Side-chain preferences of a nanobody modelled against a DUF1798 family protein

A phenylalanine from one helix of the DUF1798 family protein of Exiguobacterium lay at the centre of the site examined here, with three valines nearby and mostly polar residues around them. The binder was a 118-residue nanobody, numbered sequentially rather than by an antibody scheme. All structures and binding effects were computed, and however reasonable they appear, none was measured.

Target sequence, possibly a single domain: MTIEPLLQEIERIYQAGRNGQEYDFQTEVVPFVAKADTLIADWQQNAQNSPYLRPAMVESAVDQLKQLSVQAFQPKTSLKRFNETIKSVRYIDQLMQ

Starting nanobody: QVQLVETGGGLVQAGGSLRLSCATSGFGPDYLLKGWYRQAPGKERELVASIFSNGYVFYADSVKGRFTISRDNAKNTISLEMNSLKPDDTAVYYCNIAEAGDTGRSNWGQGTQVTVSS

This is the structural model for those sequences.
């Protein structure tokens, strides 16, 4: 199982927010974070069983994914840090594939 | 039975501080977020601050840098520290919990009145 679809959705949401898109907290943010939490849990279960990932790498990626799922809706936060976090998680996901 | 009890409101001068507290009970251990909302007369209820179960916080732009949300999971409480209060912060403040799988919960307490005088 790859987390790439979630990463792409997070990137789309963040980019749209930087371009002026507003999001309703109750009807858009909360449901997205709830969906993301489910996807992250499923990914974690698969990643924990991977022979290519150390437990610390899995824990780091899960923390970063949970951070990204909320940070996607905060477009005034650092673009550099956002992109670095995305790249880090994407790299870990690719190692598992 | 689900219960939300807000305390700590009151009358304060502009520039002052208040600390709100919310005792929560009857909710499951798996929550998505806990948050503070406010409603001024004739206005819609709006988000003030929330803390997600993973610890990440979200603030309305109007309160960033002035308000701080915190939680104590052992006591099932969340708090809102409000500094540099402005008359525009006058409202009834409510806490609420979104549980996993339930993003549209309508259980609201009576709230706590915050009044900021000039």
């Amino acid at each position: 199982m790859t987390i790439e679809p979630l990463l792409q959705e997070i990137e789309r949401i963040y980019q749209a927010g930087r371009n002026g898109q507003e999001y309703d907290f109750q009807t858009e943010v909360v449901p997205f974070v709830a969906k993301a939490d489910t996807l992250i849990a499923d990914w974690q279960q698969n990643a924990q069983n991977s022979p290519y990932l150390r437990p610390a790498m899995v824990e780091s990626a899960v923390d970063q994914l949970k951070q990204l799922s909320v940070q996607a809706f905060q477009p005034k936060t650092s673009l550099k840090r956002f992109n670095e976090t995305i790249k880090s998680v994407r790299y870990i996901d690719q190692l598992m594939q | 039975q689900v219960q939300l009890v807000e305390t700590g409101g009151g009358l304060v001068q502009a520039g002052g501080s208040l600390r709100l507290s919310c005792a929560t009970s009857g909710f499951g251990p798996d929550y998505l977020l806990k948050g503070w909302y406010r409603q001024a007369p004739g206005k819609e209820r709006e988000l003030v601050a929330s803390i997600f179960s993973n610890g990440y916080v979200f603030y309305a732009d109007s309160v960033k840098g002035r308000f701080t949300i915190s939680r104590d999971n052992a006591k099932n409480t969340i708090s809102l520290e409000m500094n540099s209060l402005k008359p525009d912060d006058t409202a009834v403040y409510y806490c609420n919990i979104a549980e996993a799988g339930d993003t549209g919960r309508s259980n609201w307490g009576q709230g706590t009145q915050v009044t900021v005088s000039s």

In the starting model, binder residues Leu33, Leu47, Phe52 and Phe58 surrounded the target's Phe25, and framework residue Tyr37 hydrogen-bonded to the target's Gln26. Each variant was built on and compared with the best design so far, called the template. Below, mutated positions belong to the binder and their contact partners to the target.

The first variant combined F52W and N54W in CDR2. Phe52 had rested against Phe25, Val33 and Val70, while Asn54 had touched Lys66 and hydrogen-bonded to its backbone. The pair was predicted to boost binding greatly and became the template. Trp52 kept the same partners, and Trp54 gave up the hydrogen bond but lay against both Lys66 and Val70. Broader nonpolar coverage may have helped, although this variant alone could not apportion the credit.

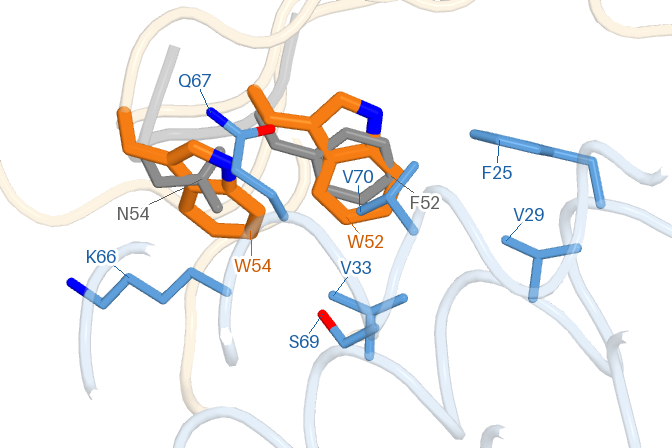
F52W and N54W near target Phe25, Val33, Lys66 and Val70, with old side chains in gray, new ones in orange and target residues in blue. These views use one predicted model apiece and draw its polar contacts as dashes; the description keeps to bonds found in a majority of the models.

Y56I and F58Q replaced two other CDR2 rings. Tyr56 had contacted Gln67, Val70 and Gln74, hydrogen-bonding to the last, and Phe58 had met Phe25 and Gln74. Together the mutations were predicted to diminish binding. Ile56 reached only Gln67 and Gln58 only Val70, suggesting that lost packing against Phe25 or Gln74 was costly.

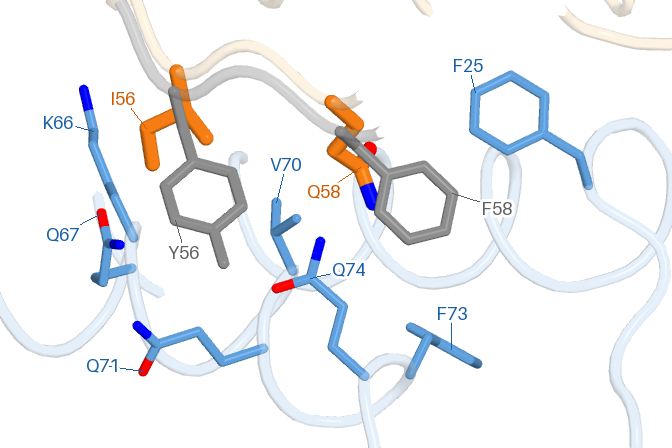
Y56I and F58Q with target Phe25, Gln67, Val70 and Gln74.

Y56I was then made alone, again removing the ring that spanned Gln67, Val70 and Gln74. It was predicted to be tolerated, with no clear gain, so the template stayed. Ile56 touched Gln67 and Val70, and a new hydrogen bond from the binder's Val57 backbone to Gln74 perhaps replaced the tyrosine's. This implicated F58Q in the preceding loss.

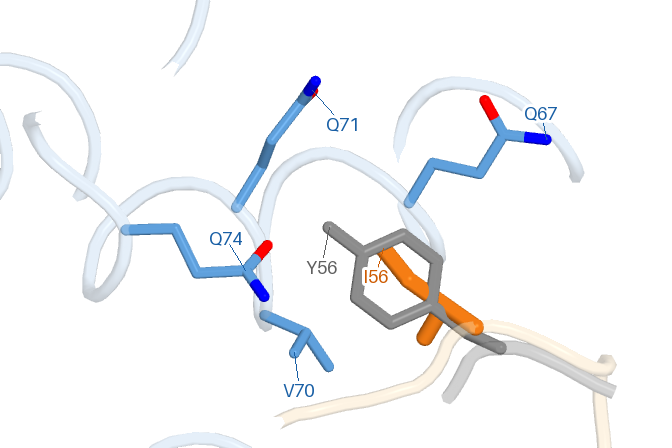
Y56I beside target Gln67, Val70, Gln71 and Gln74.

Another variant paired G28I, at a CDR1 glycine with no steady target contact, with W52F, at the ring facing Phe25, Val33 and Val70. The combination was predicted to be severely damaging. No reliable binding pose emerged, leaving no contacts to show which mutation was responsible.

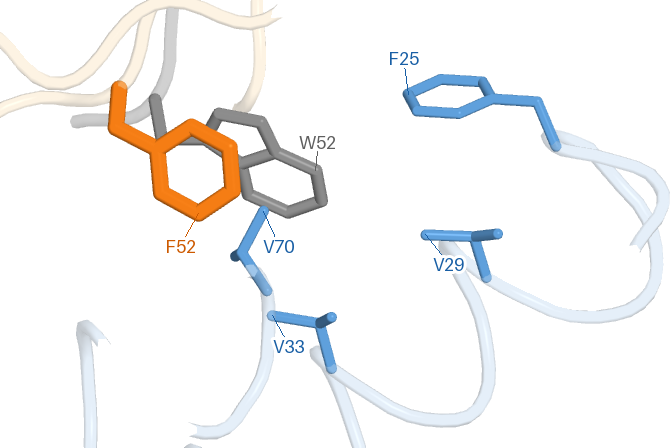
W52F near target Phe25, Val33 and Val70, with the variant superimposed on the template's pose.

W52F by itself shrank that same ring against Phe25, Val33 and Val70. This reversion was predicted to be advantageous and was carried forward. Phe52 retained all three partners, while binder residues Trp54 and Leu32 gained Val33 and Asp37, respectively, although a salt bridge from binder Asp61 to target Lys76 disappeared. The smaller ring may have let its neighbours settle closer. Because the template now differed from the start only by N54W, that mutation accounted for the first gain. The result also pointed to G28I as the earlier liability, possibly because CDR1 needed a backbone conformation suited to glycine.

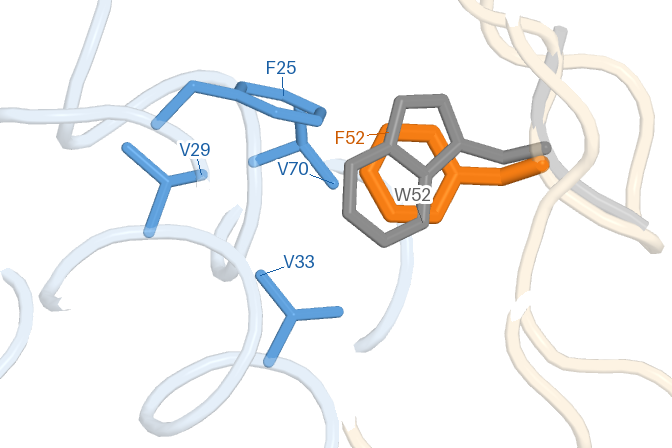
W52F among target Phe25, Val29, Val33 and Val70.

Y56W enlarged a side chain that now contacted Gln67, Val70, Gln71 and Gln74, with a hydrogen bond to Gln74. Binding was predicted to diminish sharply. Trp56 kept only Gln67 and Val70, and the binder's Trp54 lost both Val33 and Val70, as though the bulkier ring had displaced it.

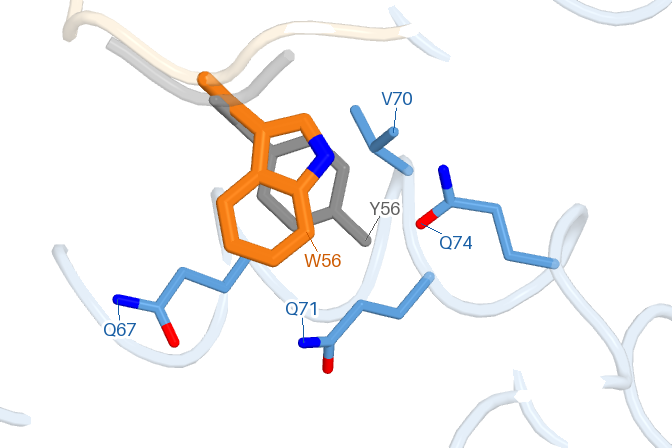
Y56W with target Gln67, Val70, Gln71 and Gln74.

In CDR3, T103V exchanged a hydroxyl for a methyl group on a residue lying against Val30. The mutation was predicted to be helpful and joined the template. Val103 touched Ala34 as well as Val30. Valine has nearly the shape of threonine, so it probably matched this nonpolar patch without having to bury a polar group.

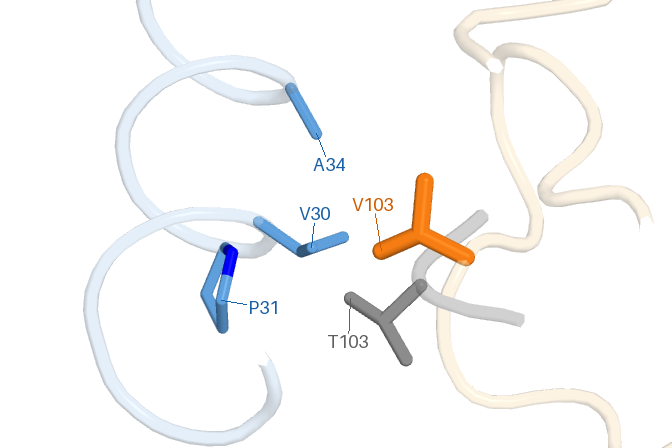
T103V next to target Val30, Pro31 and Ala34.

S50N lengthened a CDR2 residue that had only grazed Phe25. It was predicted to be very harmful. Asn50 did make fuller contact with Phe25, but pressing an amide against an aromatic ring may have crowded the interface or shed bound water without a compensating hydrogen bond.

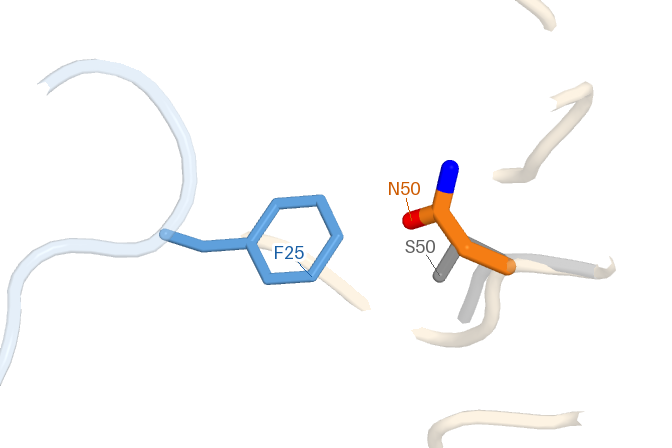
S50N beside target Phe25.

L32Y and F52Y introduced two tyrosines. Leu32, in CDR1, had covered Val33, Ala34 and Asp37, and Phe52 had sat among Phe25, Val33 and Val70. The pair was predicted to diminish binding greatly, and the complex could not be modelled with confidence. Extra bulk at position 32 or a buried hydroxyl at position 52 could have been the cause.

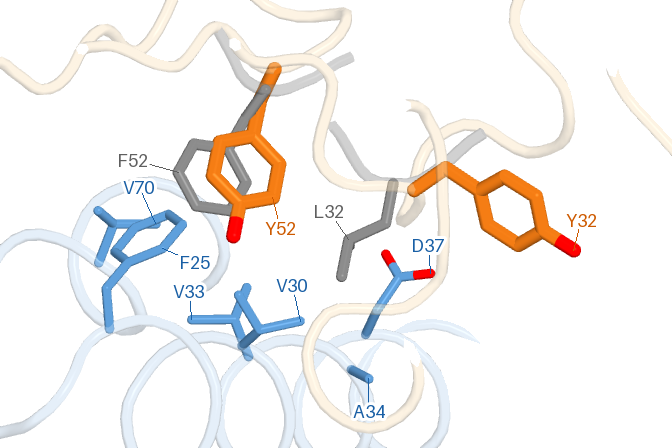
L32Y and F52Y near target Phe25, Val33, Ala34, Asp37 and Val70, with the variant overlaid on the template's pose.

Y56V put a small branched residue in place of the ring contacting Gln67, Val70, Gln71 and Gln74. It was predicted to be harmless but brought no clear benefit, and Tyr56 was retained. Val56 touched only Val70. As with isoleucine, however, the binder's Val57 backbone hydrogen-bonded to Gln74, and its Phe58 also reached Phe73. These gains may have offset the losses, which included the contact between binder Phe52 and target Phe25.

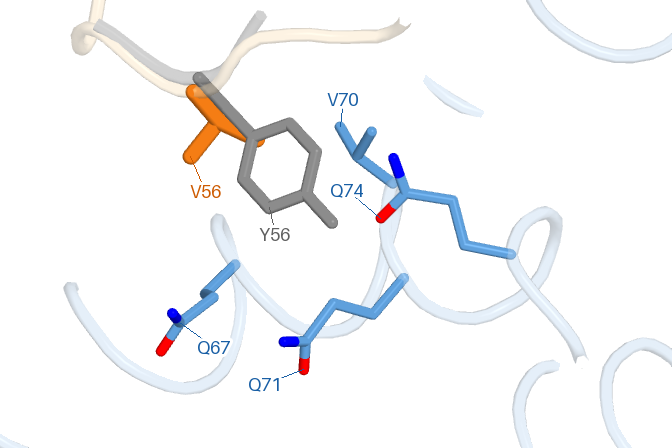
Y56V with target Gln67, Val70, Gln71 and Gln74.

F52L substituted an aliphatic side chain for the ring between Phe25, Val33 and Val70. The change was predicted to be highly damaging and yielded no dependable pose. Hydrophobicity alone was apparently insufficient here, and the size or flat face of an aromatic ring seemed necessary.

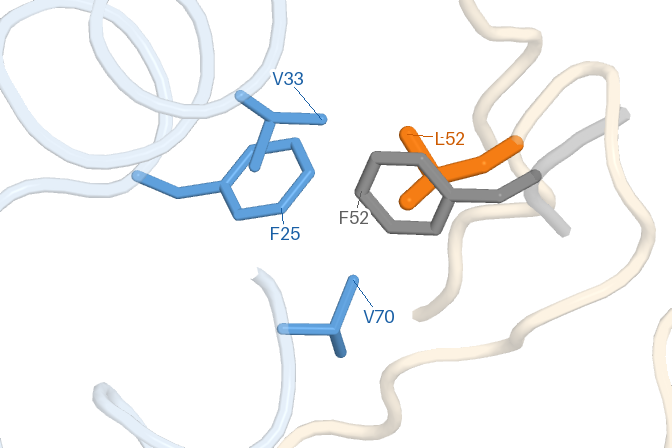
F52L facing target Phe25, Val33 and Val70.

F52Y was also combined with V103L, altering the ring against Phe25, Val33 and Val70 and the valine against Val30 and Ala34. This variant was predicted to be very harmful, and its placement on the target was uncertain. Both variants containing Tyr52 had now fared badly, casting suspicion on a hydroxyl in these nonpolar surroundings, but neither mutation was examined alone.

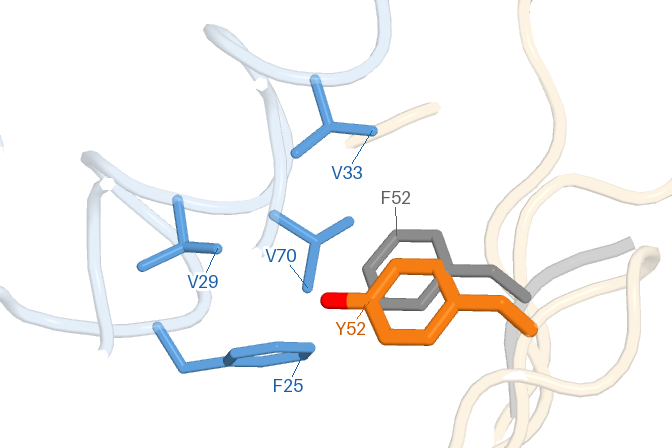
F52Y among target Phe25, Val29, Val33 and Val70.

Y56L and F58Y were made together. Tyr56 had spanned Gln67, Val70, Gln71 and Gln74, and Phe58 had touched Phe25, Val70 and Gln74. The two were predicted to diminish binding. Tyr58 kept its partners, but Leu56 met only Val70, and binder residues Phe52 and Trp54 lost Phe25 and Val70, respectively. The backbone hydrogen bond seen with Ile56 and Val56 did not appear, which may have mattered, though F58Y could also have contributed.

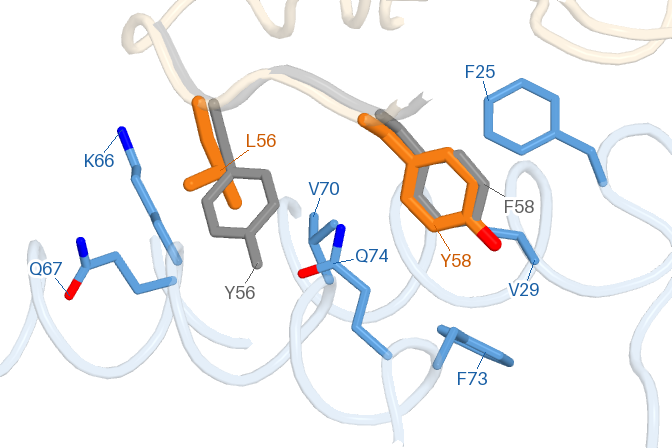
Y56L and F58Y with target Phe25, Gln67, Val70 and Gln74.

Y56W was revisited on the template carrying Val103, where Tyr56 still lay along Gln67, Val70, Gln71 and Gln74. It was again predicted to be strongly damaging. Trp56 touched Val70 and Gln74 without the hydrogen bond, and the binder's Trp54 once more lost Val70, supporting the idea that the two tryptophans competed for space.

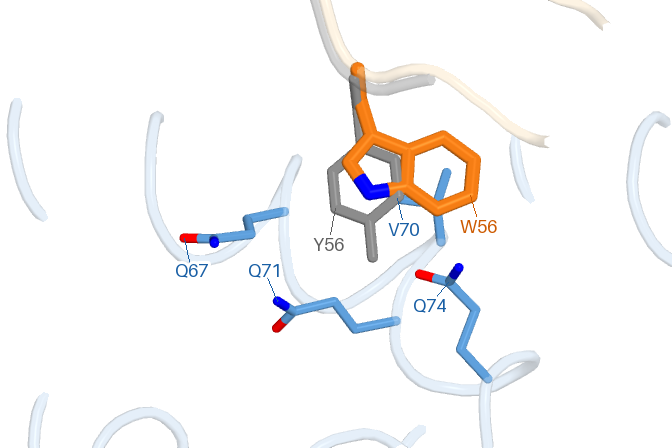
Y56W beside target Gln67, Val70, Gln71 and Gln74.

L33K placed a charge in CDR1, where leucine had nestled against Phe25 and Val30. A large loss of binding was predicted, with no well-defined pose. These nonpolar partners probably offered nothing to compensate for burying the lysine's charge.

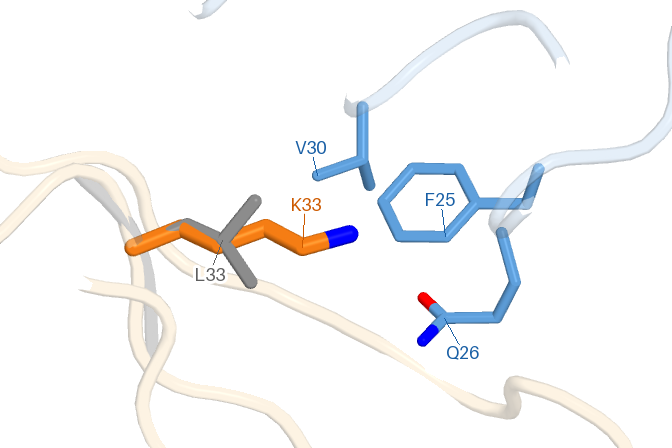
L33K near target Phe25, Gln26 and Val30, with the variant superimposed on the template's pose.

L33G and Y56D removed the leucine against Phe25 and Val30 and put an acid in place of the tyrosine along Gln67, Val70, Gln71 and Gln74. They were predicted to be severely harmful, and no convincing complex was obtained. A cavity beside Phe25 and a charge near Val70 were both plausible causes and could not be separated.

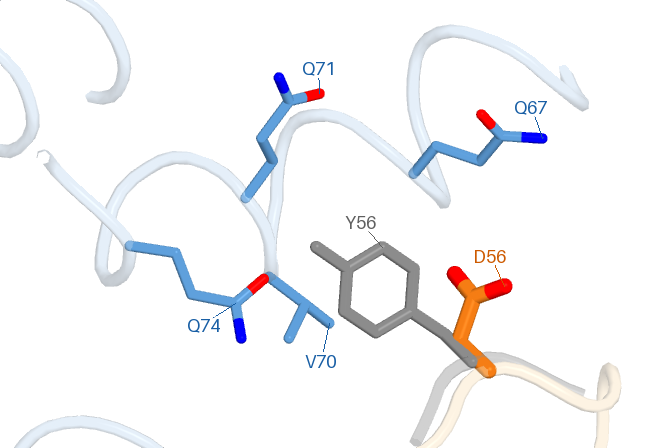
Y56D near target Gln67, Val70, Gln71 and Gln74, with the variant overlaid on the template's pose.

The best design overall carried only N54W and T103V. It was predicted to bind far better than the starting nanobody, although its modelled interface was only moderately confident.

Final nanobody: QVQLVETGGGLVQAGGSLRLSCATSGFGPDYLLKGWYRQAPGKERELVASIFSWGYVFYADSVKGRFTISRDNAKNTISLEMNSLKPDDTAVYYCNIAEAGDVGRSNWGQGTQVTVSS

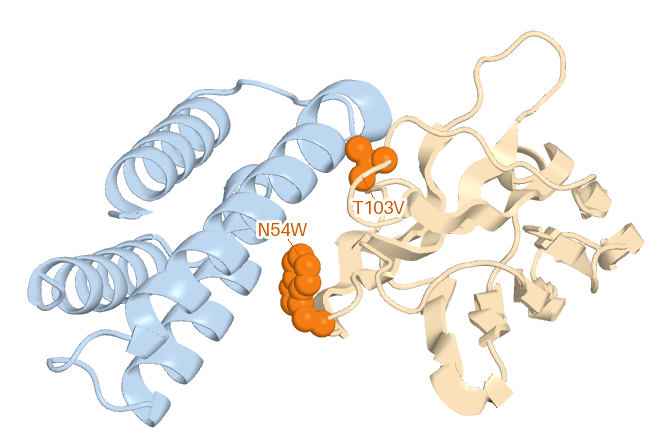
The final complex, with the target in pale blue, the binder in pale orange and side chains differing from the start as orange spheres.

Overall, the predictions favored closely fitted nonpolar coverage of the target's Phe25, Val30, Val33, Ala34 and Val70. On the binder, this meant phenylalanine at position 52, tryptophan at 54 against Val33, Lys66 and Val70, and valine at 103 against Val30 and Ala34. Leu33 and, less directly, Phe58 appeared worth keeping beside Phe25. Position 56 accepted tyrosine, isoleucine or valine, each accompanied by a side-chain or neighbouring backbone hydrogen bond to Gln74. Leu32, Tyr37 and Leu47 completed the interface but were never varied alone. The predictions disfavored lysine at 33, asparagine at 50, leucine at 52 and tryptophan at 56, and, on evidence from paired mutations, isoleucine at 28, tyrosine at 52 and glutamine at 58.